# Mutations in a minibinder against FlgD

The target was the basal-body rod modification protein FlgD from a SAR86 cluster bacterium.

Target sequence: MNTVEQIFSPNNSASAQVNSKNDELGQEDFLKLLVAQLKNQDPSNPVENSEFLGQIAQFSMVSGIDSLGVSFDSVASSLFSTQAMQASQLVGKDILIETNTADLTEGESIEGVLESTTSASSVKIVIEDESGLLVQTLDLGNIGAGSTKFAWNGIDSEDTQAPSGAYTLRAEAFVDGSLQGVPIQIFSRVQSIAVDRYNTSVSLELSGNRSVGIGQVREFK

Starting binder: SSSDSSDESILEKIRRDNRSMKEILEKQLKQLEEMYEKNKKDGNTEIAEKLKKPIEKVKKIIKALA

In silico complex, binder last:
């Protein structure tokens, strides 16, 4: 067979082969190849695996490395399109995220969770408006380690309904005799899902022109 | 929505899938970074420079999975 002799020609063949190579792999098959590549590392001889990958990169030259870049673009696109479809179930729900900002609607409550690794005393949630003025302080007293729920009914320190809008909440507590901030999580309404123009992330769009990644969501209701 | 004792919520599924993919990609990233350092040390400057782009892409994906 004379196919080998015809292949020795140095023109156009490399370009055609690169294009055919990219077309032959589906996005899901590439994901499986990436996983298989890691799973095929020999734990008894990891140095040999590193040298093998180094030889592949040198052997593959420019086209091989460019193919890796294209393949990771495909992985990102497939992964985040799937996440966007799954996350569409969250639209209209309240999600729990780590944030110090809440959007109050009159007649509704701001709800959230404090997370503490230790017991803490004199725990307070300080609520400020957009100008930084104090609106209310929620006194939670002493809390144990773990999760503690809180709610603000939107009533300020003068027993008046605070206007609809954005507020900043921060939790403070005494731990070992010093005042410290405590991480706070706040329920926020998901209005829509966004995928960036390069299909490299999925965002949940919240009220007040805020957005968060799906990985930042702790809980929903 | 609520969950029962046997059902995995959509968030738990997304979290589990993200964790699994992140672990895989972190191993890939380490291998790519080792290839970059080896080619840089061996004087294969063009190959090392071209490895930067896939390394950056993997880092972006890992960050988005956090």
């Amino acid at each position: 067979m004379n196919t080998v002799e015809q292949i020795f020609s140095p023109n156009n063949s490399a370009s055609a082969q690169v294009n055919s190579k990219n077309d032959e792999l589906g996005q899901e098959d590439f994901l499986k190849l990436l996983v298989a590549q890691l799973k095929n590392q020999d734990p008894s001889n990891p140095v040999e695996n590193s040298e093998f990958l180094g030889q592949i990169a040198q052997f593959s030259m420019v086209s091989g490395i460019d193919s890796l870049g294209v393949s990771f673009d495909s992985v990102a696109s497939s992964l985040f399109s799937t996440q966007a479809m799954q996350a569409s179930q969250l639209v209209g729900k309240d999600i729990l995220i780590e944030t110090n900002t809440a959007d109050l609607t009159e007649g509704e409550s701001i709800e959230g969770v404090l997370e503490s690794t230790t017991s803490a005393s004199s725990v307070k949630i300080v609520i400020e408006d957009e100008s930084g003025l104090l609106v209310q302080t929620l006194d939670l007293g002493n809390i144990g380690a773990g999760s503690t729920k809180f709610a603000w009914n939107g009533i300020d320190s003068e027993d008046t309904q605070a206007p609809s809008g954005a507020y900043t909440l921060r939790a403070e507590a005494f731990v070992d005799g010093s005042l410290q901030g405590v991480p706070i999580q706040i329920f926020s309404r998901v209005q829509s899902i966004a995928v960036d123009r390069y299909n490299t992330s999925v965002s949940l769009e919240l009220s007040g022109n805020r957005s968060v990644g799906i990985g930042q969501v702790r809980e929903f209701k | 929505s609520s969950s029962d004792s046997s059902d995995e919520s959509i968030l738990e599924k997304i979290r589990r899938d993200n964790r699994s993919m992140k672990e895989i990609l972190e191993k890939q990233l380490k291998q790519l970074e080792e290839m970059y350092e080896k080619n840089k040390k061996d004087g294969n400057t063009e190959i090392a420079e071209k490895l930067k782009k896939p390394i950056e892409k993997v880092k972006k994906i890992i960050k988005a999975l956090a």

All structures and binding effects described here were computed with a model, not measured.

## Step 1: glutamine 28 to phenylalanine, leucine 65 to aspartate

Binder Gln28, in helix 1, had no steady target contact, while Leu65, in helix 2, packed against target Leu79 and Phe80. The double variant was judged likely to bind far more loosely than the starting design. It had no reliable pose. A charge against that hydrophobic patch may have been costly, but neither mutation was tested alone.

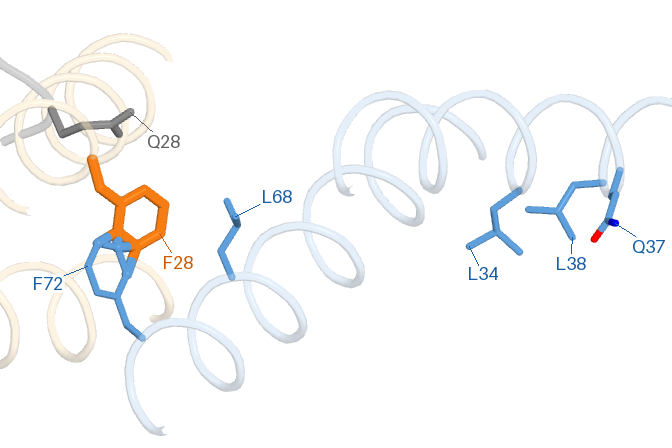
Glutamine 28 to phenylalanine near target Leu34, Leu38 and Phe72, with the old side chain gray, the new one orange and target residues blue. Each close-up shows one of several predicted models, with close polar atoms joined by dashes; a bond that most other predictions lack is treated as absent in the text.

## Step 2: isoleucine 14 to valine, lysine 57 to alanine

Ile14, in helix 1, rested on target Gln86 and Ile214. Lys57, in helix 2, lay against target Gly69 and formed a salt bridge with Asp73. These mutations were predicted to be highly detrimental to binding. The variant could not be placed with confidence. Alanine cannot form the salt bridge and valine offers less packing surface, so either could have contributed.

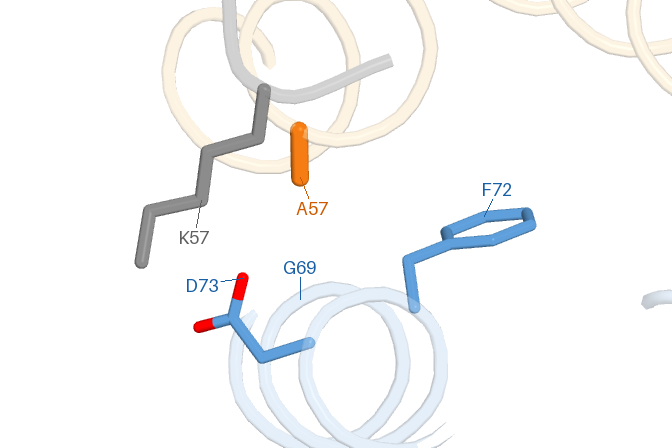
Lysine 57 to alanine beside target Gly69, Phe72 and Asp73.

## Step 3: isoleucine 10 to phenylalanine, methionine 35 to glutamine

In helix 1, Ile10 touched target Gln86 and Phe220, and Met35 had no stable contact. The pair was a predicted improvement for binding and became the current lead.

Phe10 kept the old contacts and added target Gln89 and Leu90, while Gln35 stayed unengaged. The pose shifted: binder Ile61 reached Val75, Ala64 traded packing on Phe80 for a backbone hydrogen bond to Gln83, and Asn18 lost its bond to Gln83. The broad ring plausibly covered its site better, though its effect was not isolated.

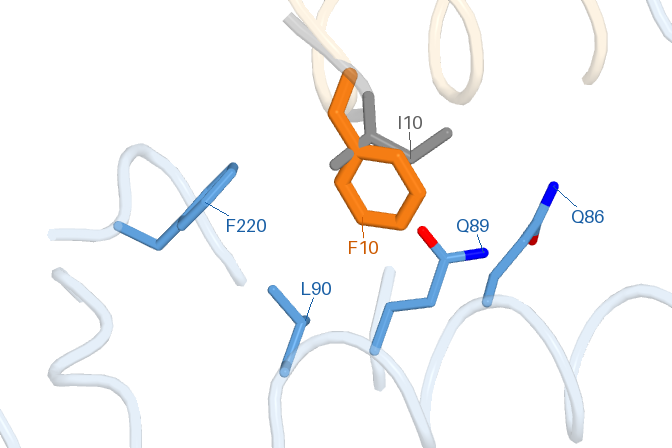
Isoleucine 10 to phenylalanine among target Gln86, Gln89, Leu90 and Phe220, with the old binder overlaid on the new pose.

## Step 4: alanine 64 to methionine

Ala64, near the end of helix 2, bonded to target Gln83 through its backbone. With methionine introduced, binding was expected to improve, and this variant became the current lead. Met64 retained the bond and packed on target Ala76, Leu79 and Phe80, while a pose shift brought binder Lys60 against Thr200. The long, flexible side chain probably filled hydrophobic space beyond alanine's reach.

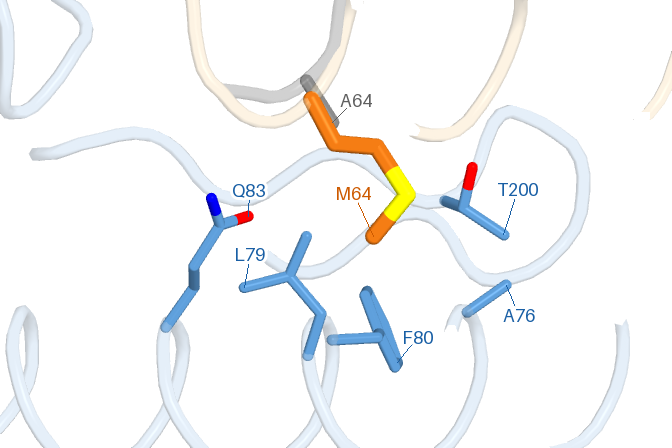
Alanine 64 to methionine among target Ala76, Leu79, Phe80, Gln83 and Thr200.

## Step 5: isoleucine 24 to valine, glutamate 46 to leucine

Neither Ile24 in helix 1 nor Glu46 in helix 2 touched the target consistently. With both mutations, the modelled binder held the target about as firmly as the current lead, which was kept. Val24 remained unengaged and Leu46 packed on target Val62, a contact that apparently added little.

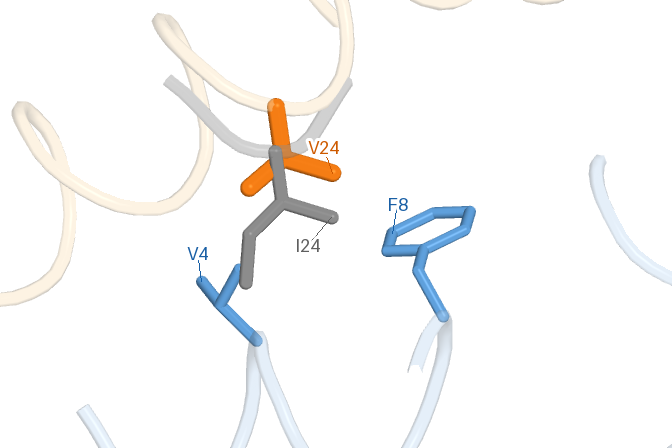
Isoleucine 24 to valine, shown with target Val4 and Phe8.

## Step 6: leucine 32 to lysine

Leu32, in helix 1, packed against target Leu68 and Phe72. The lysine variant was predicted to bind far less tightly than the current lead and was discarded. The pose moved, and Lys32 only grazed Leu68. A charged group was probably a poor match for these nonpolar neighbours.

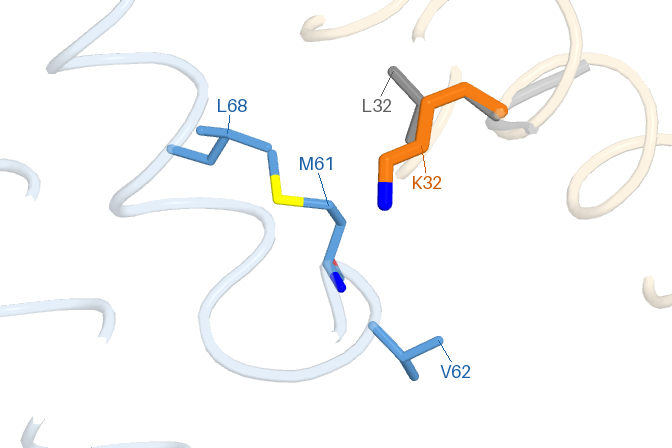
Leucine 32 to lysine near target Met61, Val62 and Leu68, with the old binder overlaid on the new pose.

## Step 7: arginine 15 to glutamate

Arg15, in helix 1, donated a hydrogen bond to the backbone of target Val217. The variant was judged likely to bind on par with the current lead and was not adopted. Glu15 had no lasting contact in the shifted pose, suggesting that the bond was dispensable.

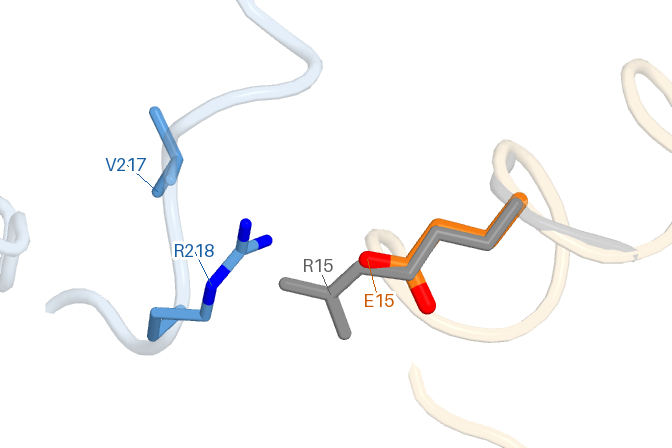
Arginine 15 to glutamate near target Val217 and Arg218, with the old binder overlaid on the new pose.

## Step 8: phenylalanine 10 to isoleucine, isoleucine 14 to phenylalanine

Phe10 covered target Gln86, Gln89, Leu90 and Phe220, and Ile14, a turn along the helix, touched Gln86. The exchange was predicted to be very harmful to binding and was dropped. The binder shifted, leaving Ile10 without a steady partner and Phe14 against Gln86. A ring at position 14 apparently could not replace the one at 10, and may have carried its own cost.

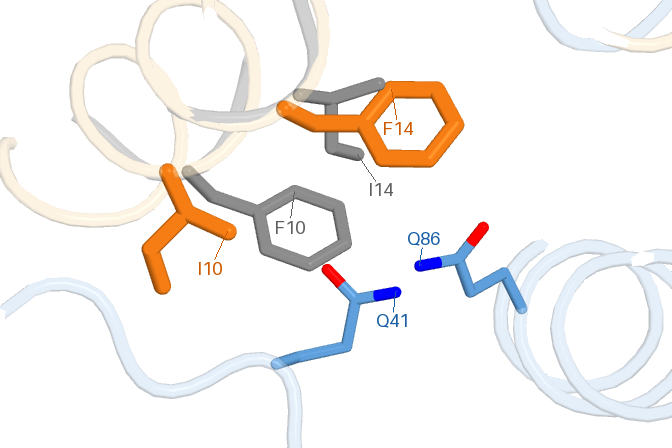
Phenylalanine 10 to isoleucine and isoleucine 14 to phenylalanine near target Gln41 and Gln86, with the old binder overlaid on the new pose.

## Step 9: isoleucine 14 to serine

Ile14 leaned on target Gln86 in the current lead. Serine was a predicted setback for binding and was not kept. In an altered pose, Ser14 hydrogen-bonded to Gln86, but this seemingly did not repay the lost packing. Even a polar target residue can be better served by a nonpolar neighbour.

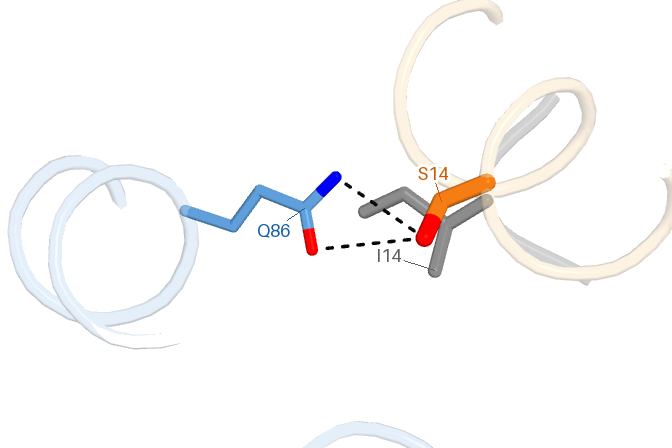
Isoleucine 14 to serine beside target Gln86, with the old binder overlaid on the new pose.

## Step 10: phenylalanine 10 to methionine, methionine 64 to tryptophan

Phe10 spanned target Gln86, Gln89, Leu90 and Phe220. Met64 packed on target Ala76, Leu79 and Phe80, with its backbone bonded to Gln83. With both mutations, binding was expected to weaken greatly, so the current lead stayed.

Met10 kept only Leu90 and Phe220. Trp64 held its position's partners and added Thr200, and binder Lys57 gained a bond to the Gly69 backbone as the pose changed. Reduced coverage at position 10 or excess bulk at 64 could have been responsible.

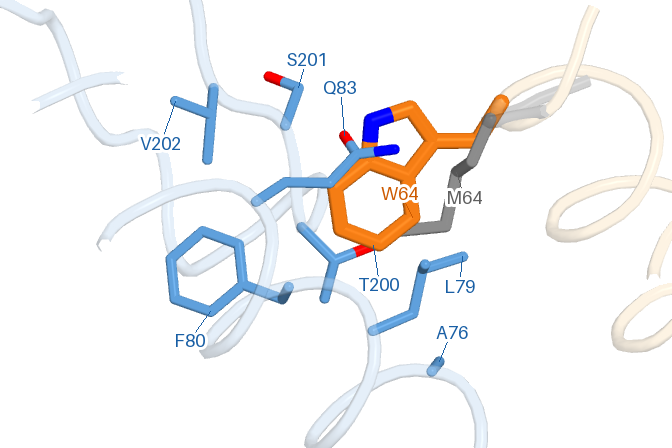
Methionine 64 to tryptophan among target Ala76, Leu79, Phe80, Gln83 and Thr200, with the old binder overlaid on the new pose.

## Step 11: leucine 32 to glutamine, glutamate 46 to histidine

Leu32 sat against target Leu68 and Phe72, while Glu46 had no regular partner. The mutated binder held the target far less firmly in the model and was set aside. Gln32 kept only Leu68, and His46 brushed Val62. The binder moved, its Gln28 meeting Phe72 and its Met64 leaving Ala76. As in step 6, polarity at position 32 was a likely cause, although histidine may have contributed.

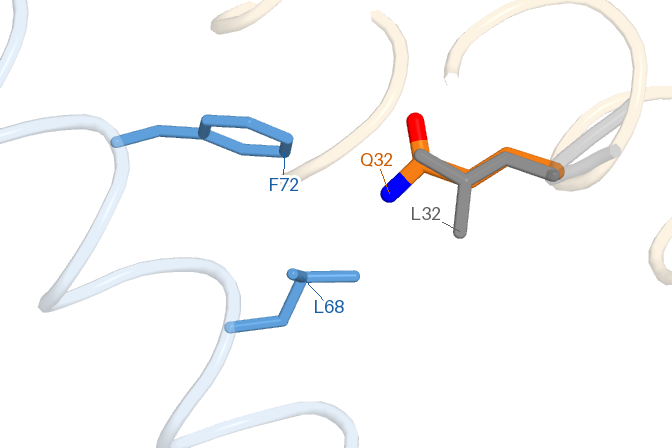
Leucine 32 to glutamine beside target Leu68 and Phe72.

## Step 12: leucine 32 to valine

Leu32 again started out against target Leu68 and Phe72. The valine variant was predicted to bind about as tightly as the current lead, which remained in place. Val32 only skimmed Leu68, much as lysine had. Nonpolar character therefore seemed to matter more here than the Phe72 contact, perhaps partly for packing the binder's own helices.

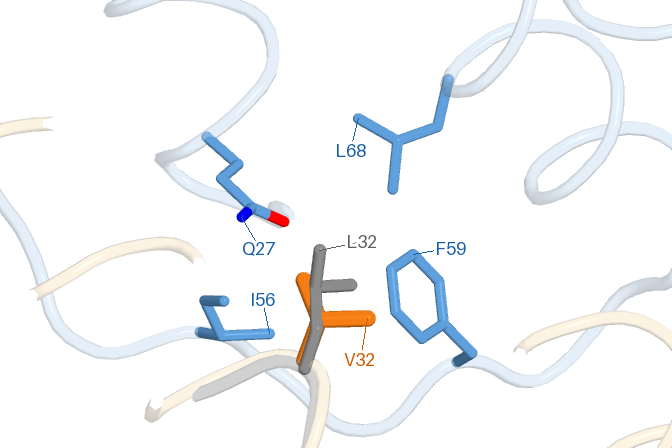
Leucine 32 to valine near target Ile56, Phe59 and Leu68, with the old binder overlaid on the new pose.

## Step 13: valine 58 to leucine

Val58, in helix 2, packed on target Phe72. The variant was judged likely to match the current lead in binding and was not carried forward. Leu58 met the same ring after a pose shift, so the extra carbon apparently found nothing more to cover.

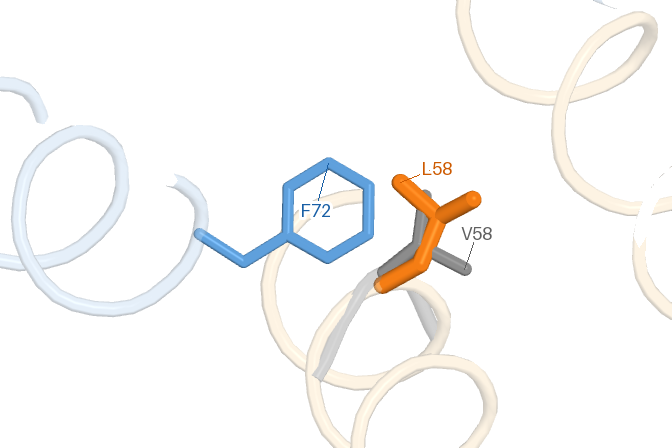
Valine 58 to leucine against target Phe72, with the old binder overlaid on the new pose.

## Step 14: phenylalanine 10 to tyrosine, proline 54 to valine

Phe10 contacted target Gln86, Gln89, Leu90 and Phe220, and Pro54, in helix 2, lay on target Ile65 and Phe72. The pair was predicted to be neutral for binding and was not adopted.

Tyr10 lost Leu90 but packed on Gln89 and Phe220 and hydrogen-bonded to Gln89 and the Gln86 backbone. Val54 touched Leu68 and Phe72. In the shifted pose, binder Leu25 packed on Phe72 and Lys50 on Asp66. Keeping a ring at 10 and a compact side chain at 54 may have sufficed, though opposing effects could have cancelled.

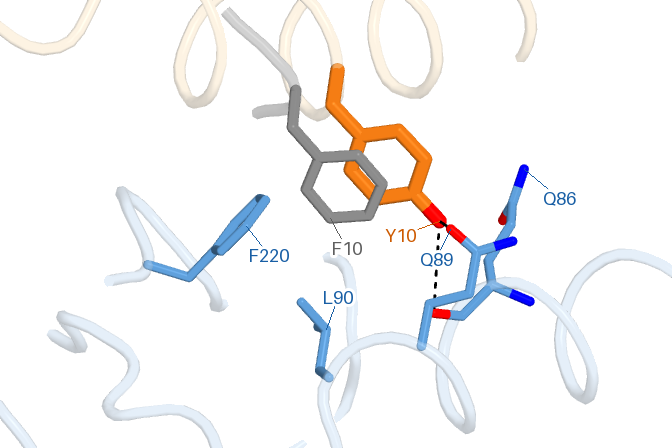
Phenylalanine 10 to tyrosine among target Gln86, Gln89, Leu90 and Phe220.

## Step 15: serine 5 to phenylalanine, aspartate 7 to serine

Ser5, in the N-terminal loop, and Asp7, at the start of helix 1, had no steady target contacts. Together the mutations were a predicted gain for binding, and the variant became the current lead.

The pose shifted. Ser7 packed on target Phe220 and hydrogen-bonded to its backbone, while Phe5 touched it only lightly. Removing a negative charge near target Glu219 may also have helped, but the mutations' contributions were not separated.

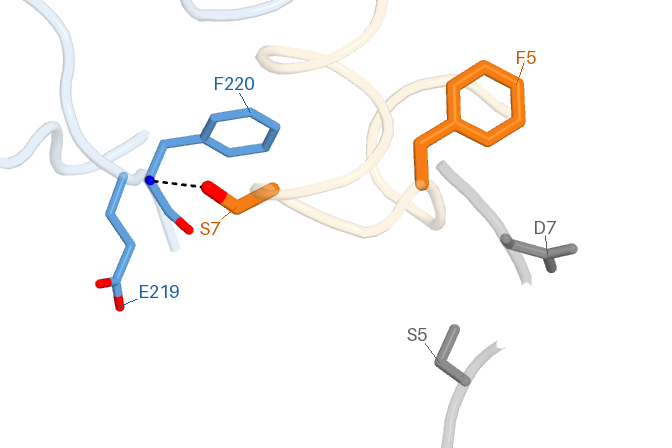
Aspartate 7 to serine and serine 5 to phenylalanine near target Glu219 and Phe220, with the old binder overlaid on the new pose.

## Step 16: serine 3 to methionine, proline 54 to tryptophan

Ser3, in the N-terminal loop, grazed target Lys93, and Pro54 now packed on target Ile65, Leu68 and Phe72. With these mutations, binding was expected to weaken sharply, and they were dropped.

Met3 had no stable contact, while Trp54 kept proline's partners. The binder shifted: its Lys57 reached Phe72, but Ile24 left target Leu53, and Gln31 and Gln35 lost their contacts with target Ala57. The bulky ring may have wedged the surfaces apart, although it was not tested alone.

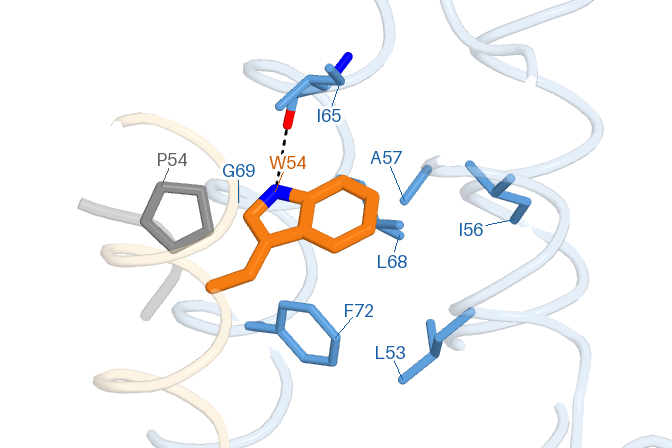
Proline 54 to tryptophan among target Leu53, Ala57, Ile65, Leu68 and Phe72.

## Step 17: glutamine 28 to glutamate, glutamine 35 to leucine

In the current lead, Gln28 packed on target Leu53, while Gln35 rested on target Ala57 and bonded to its backbone. With both mutations, the modelled binder held the target about as firmly, and the current lead was kept. Neither new residue made a steady contact, and the pose shift also parted binder Ile24 from Leu53 and Gln31 from Ala57. These contacts seemed to contribute little, so their loss alone was unlikely to explain step 16.

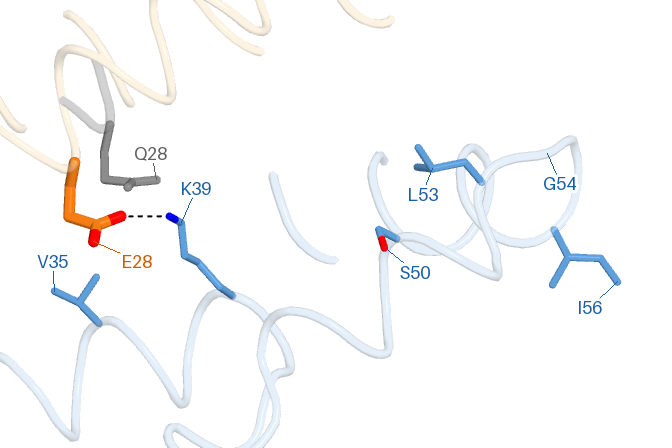
Glutamine 28 to glutamate near target Ser50, Leu53, Gly54 and Ile56.

## The final design

The best design came from step 15 and carried serine 5 to phenylalanine, aspartate 7 to serine, isoleucine 10 to phenylalanine, methionine 35 to glutamine and alanine 64 to methionine. It was predicted to bind far better than the starting design, with a confidently modelled interface.

Final binder: SSSDFSSESFLEKIRRDNRSMKEILEKQLKQLEEQYEKNKKDGNTEIAEKLKKPIEKVKKIIKMLA

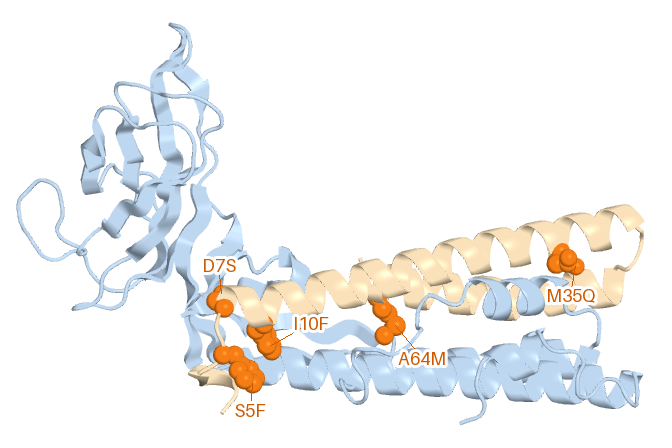
The final complex, with the target pale blue, the binder pale orange and side chains that differ from the start as orange spheres.

## What the predictions favored

On binder helix 1, the predictions favored an aromatic ring at position 10 against target Gln86, Gln89, Leu90 and Phe220, backed by isoleucine at 14. Ser7, introduced with Phe5, extended this contact, and Leu11 packed on target Val217, Glu219 and Phe220. Position 32 suited leucine or valine.

Binder helix 2 followed the target's hydrophobic stripe from Ile65 to Phe80 with Leu51, Pro54, Val58, Ile61, Met64 and Leu65, of which methionine at 64 gave the only isolated gain. Binder Lys50 and Lys57 formed flanking salt bridges with target Asp66 and Asp73.

The predictions disfavored lysine at 32 and serine at 14. Paired mutations also cautioned, less conclusively, against glutamine at 32, aspartate at 65, tryptophan at 54 or 64, and losing Lys57 or the ring at 10. Overall, well-fitted nonpolar packing appeared to matter more than extra hydrogen bonds or sheer bulk.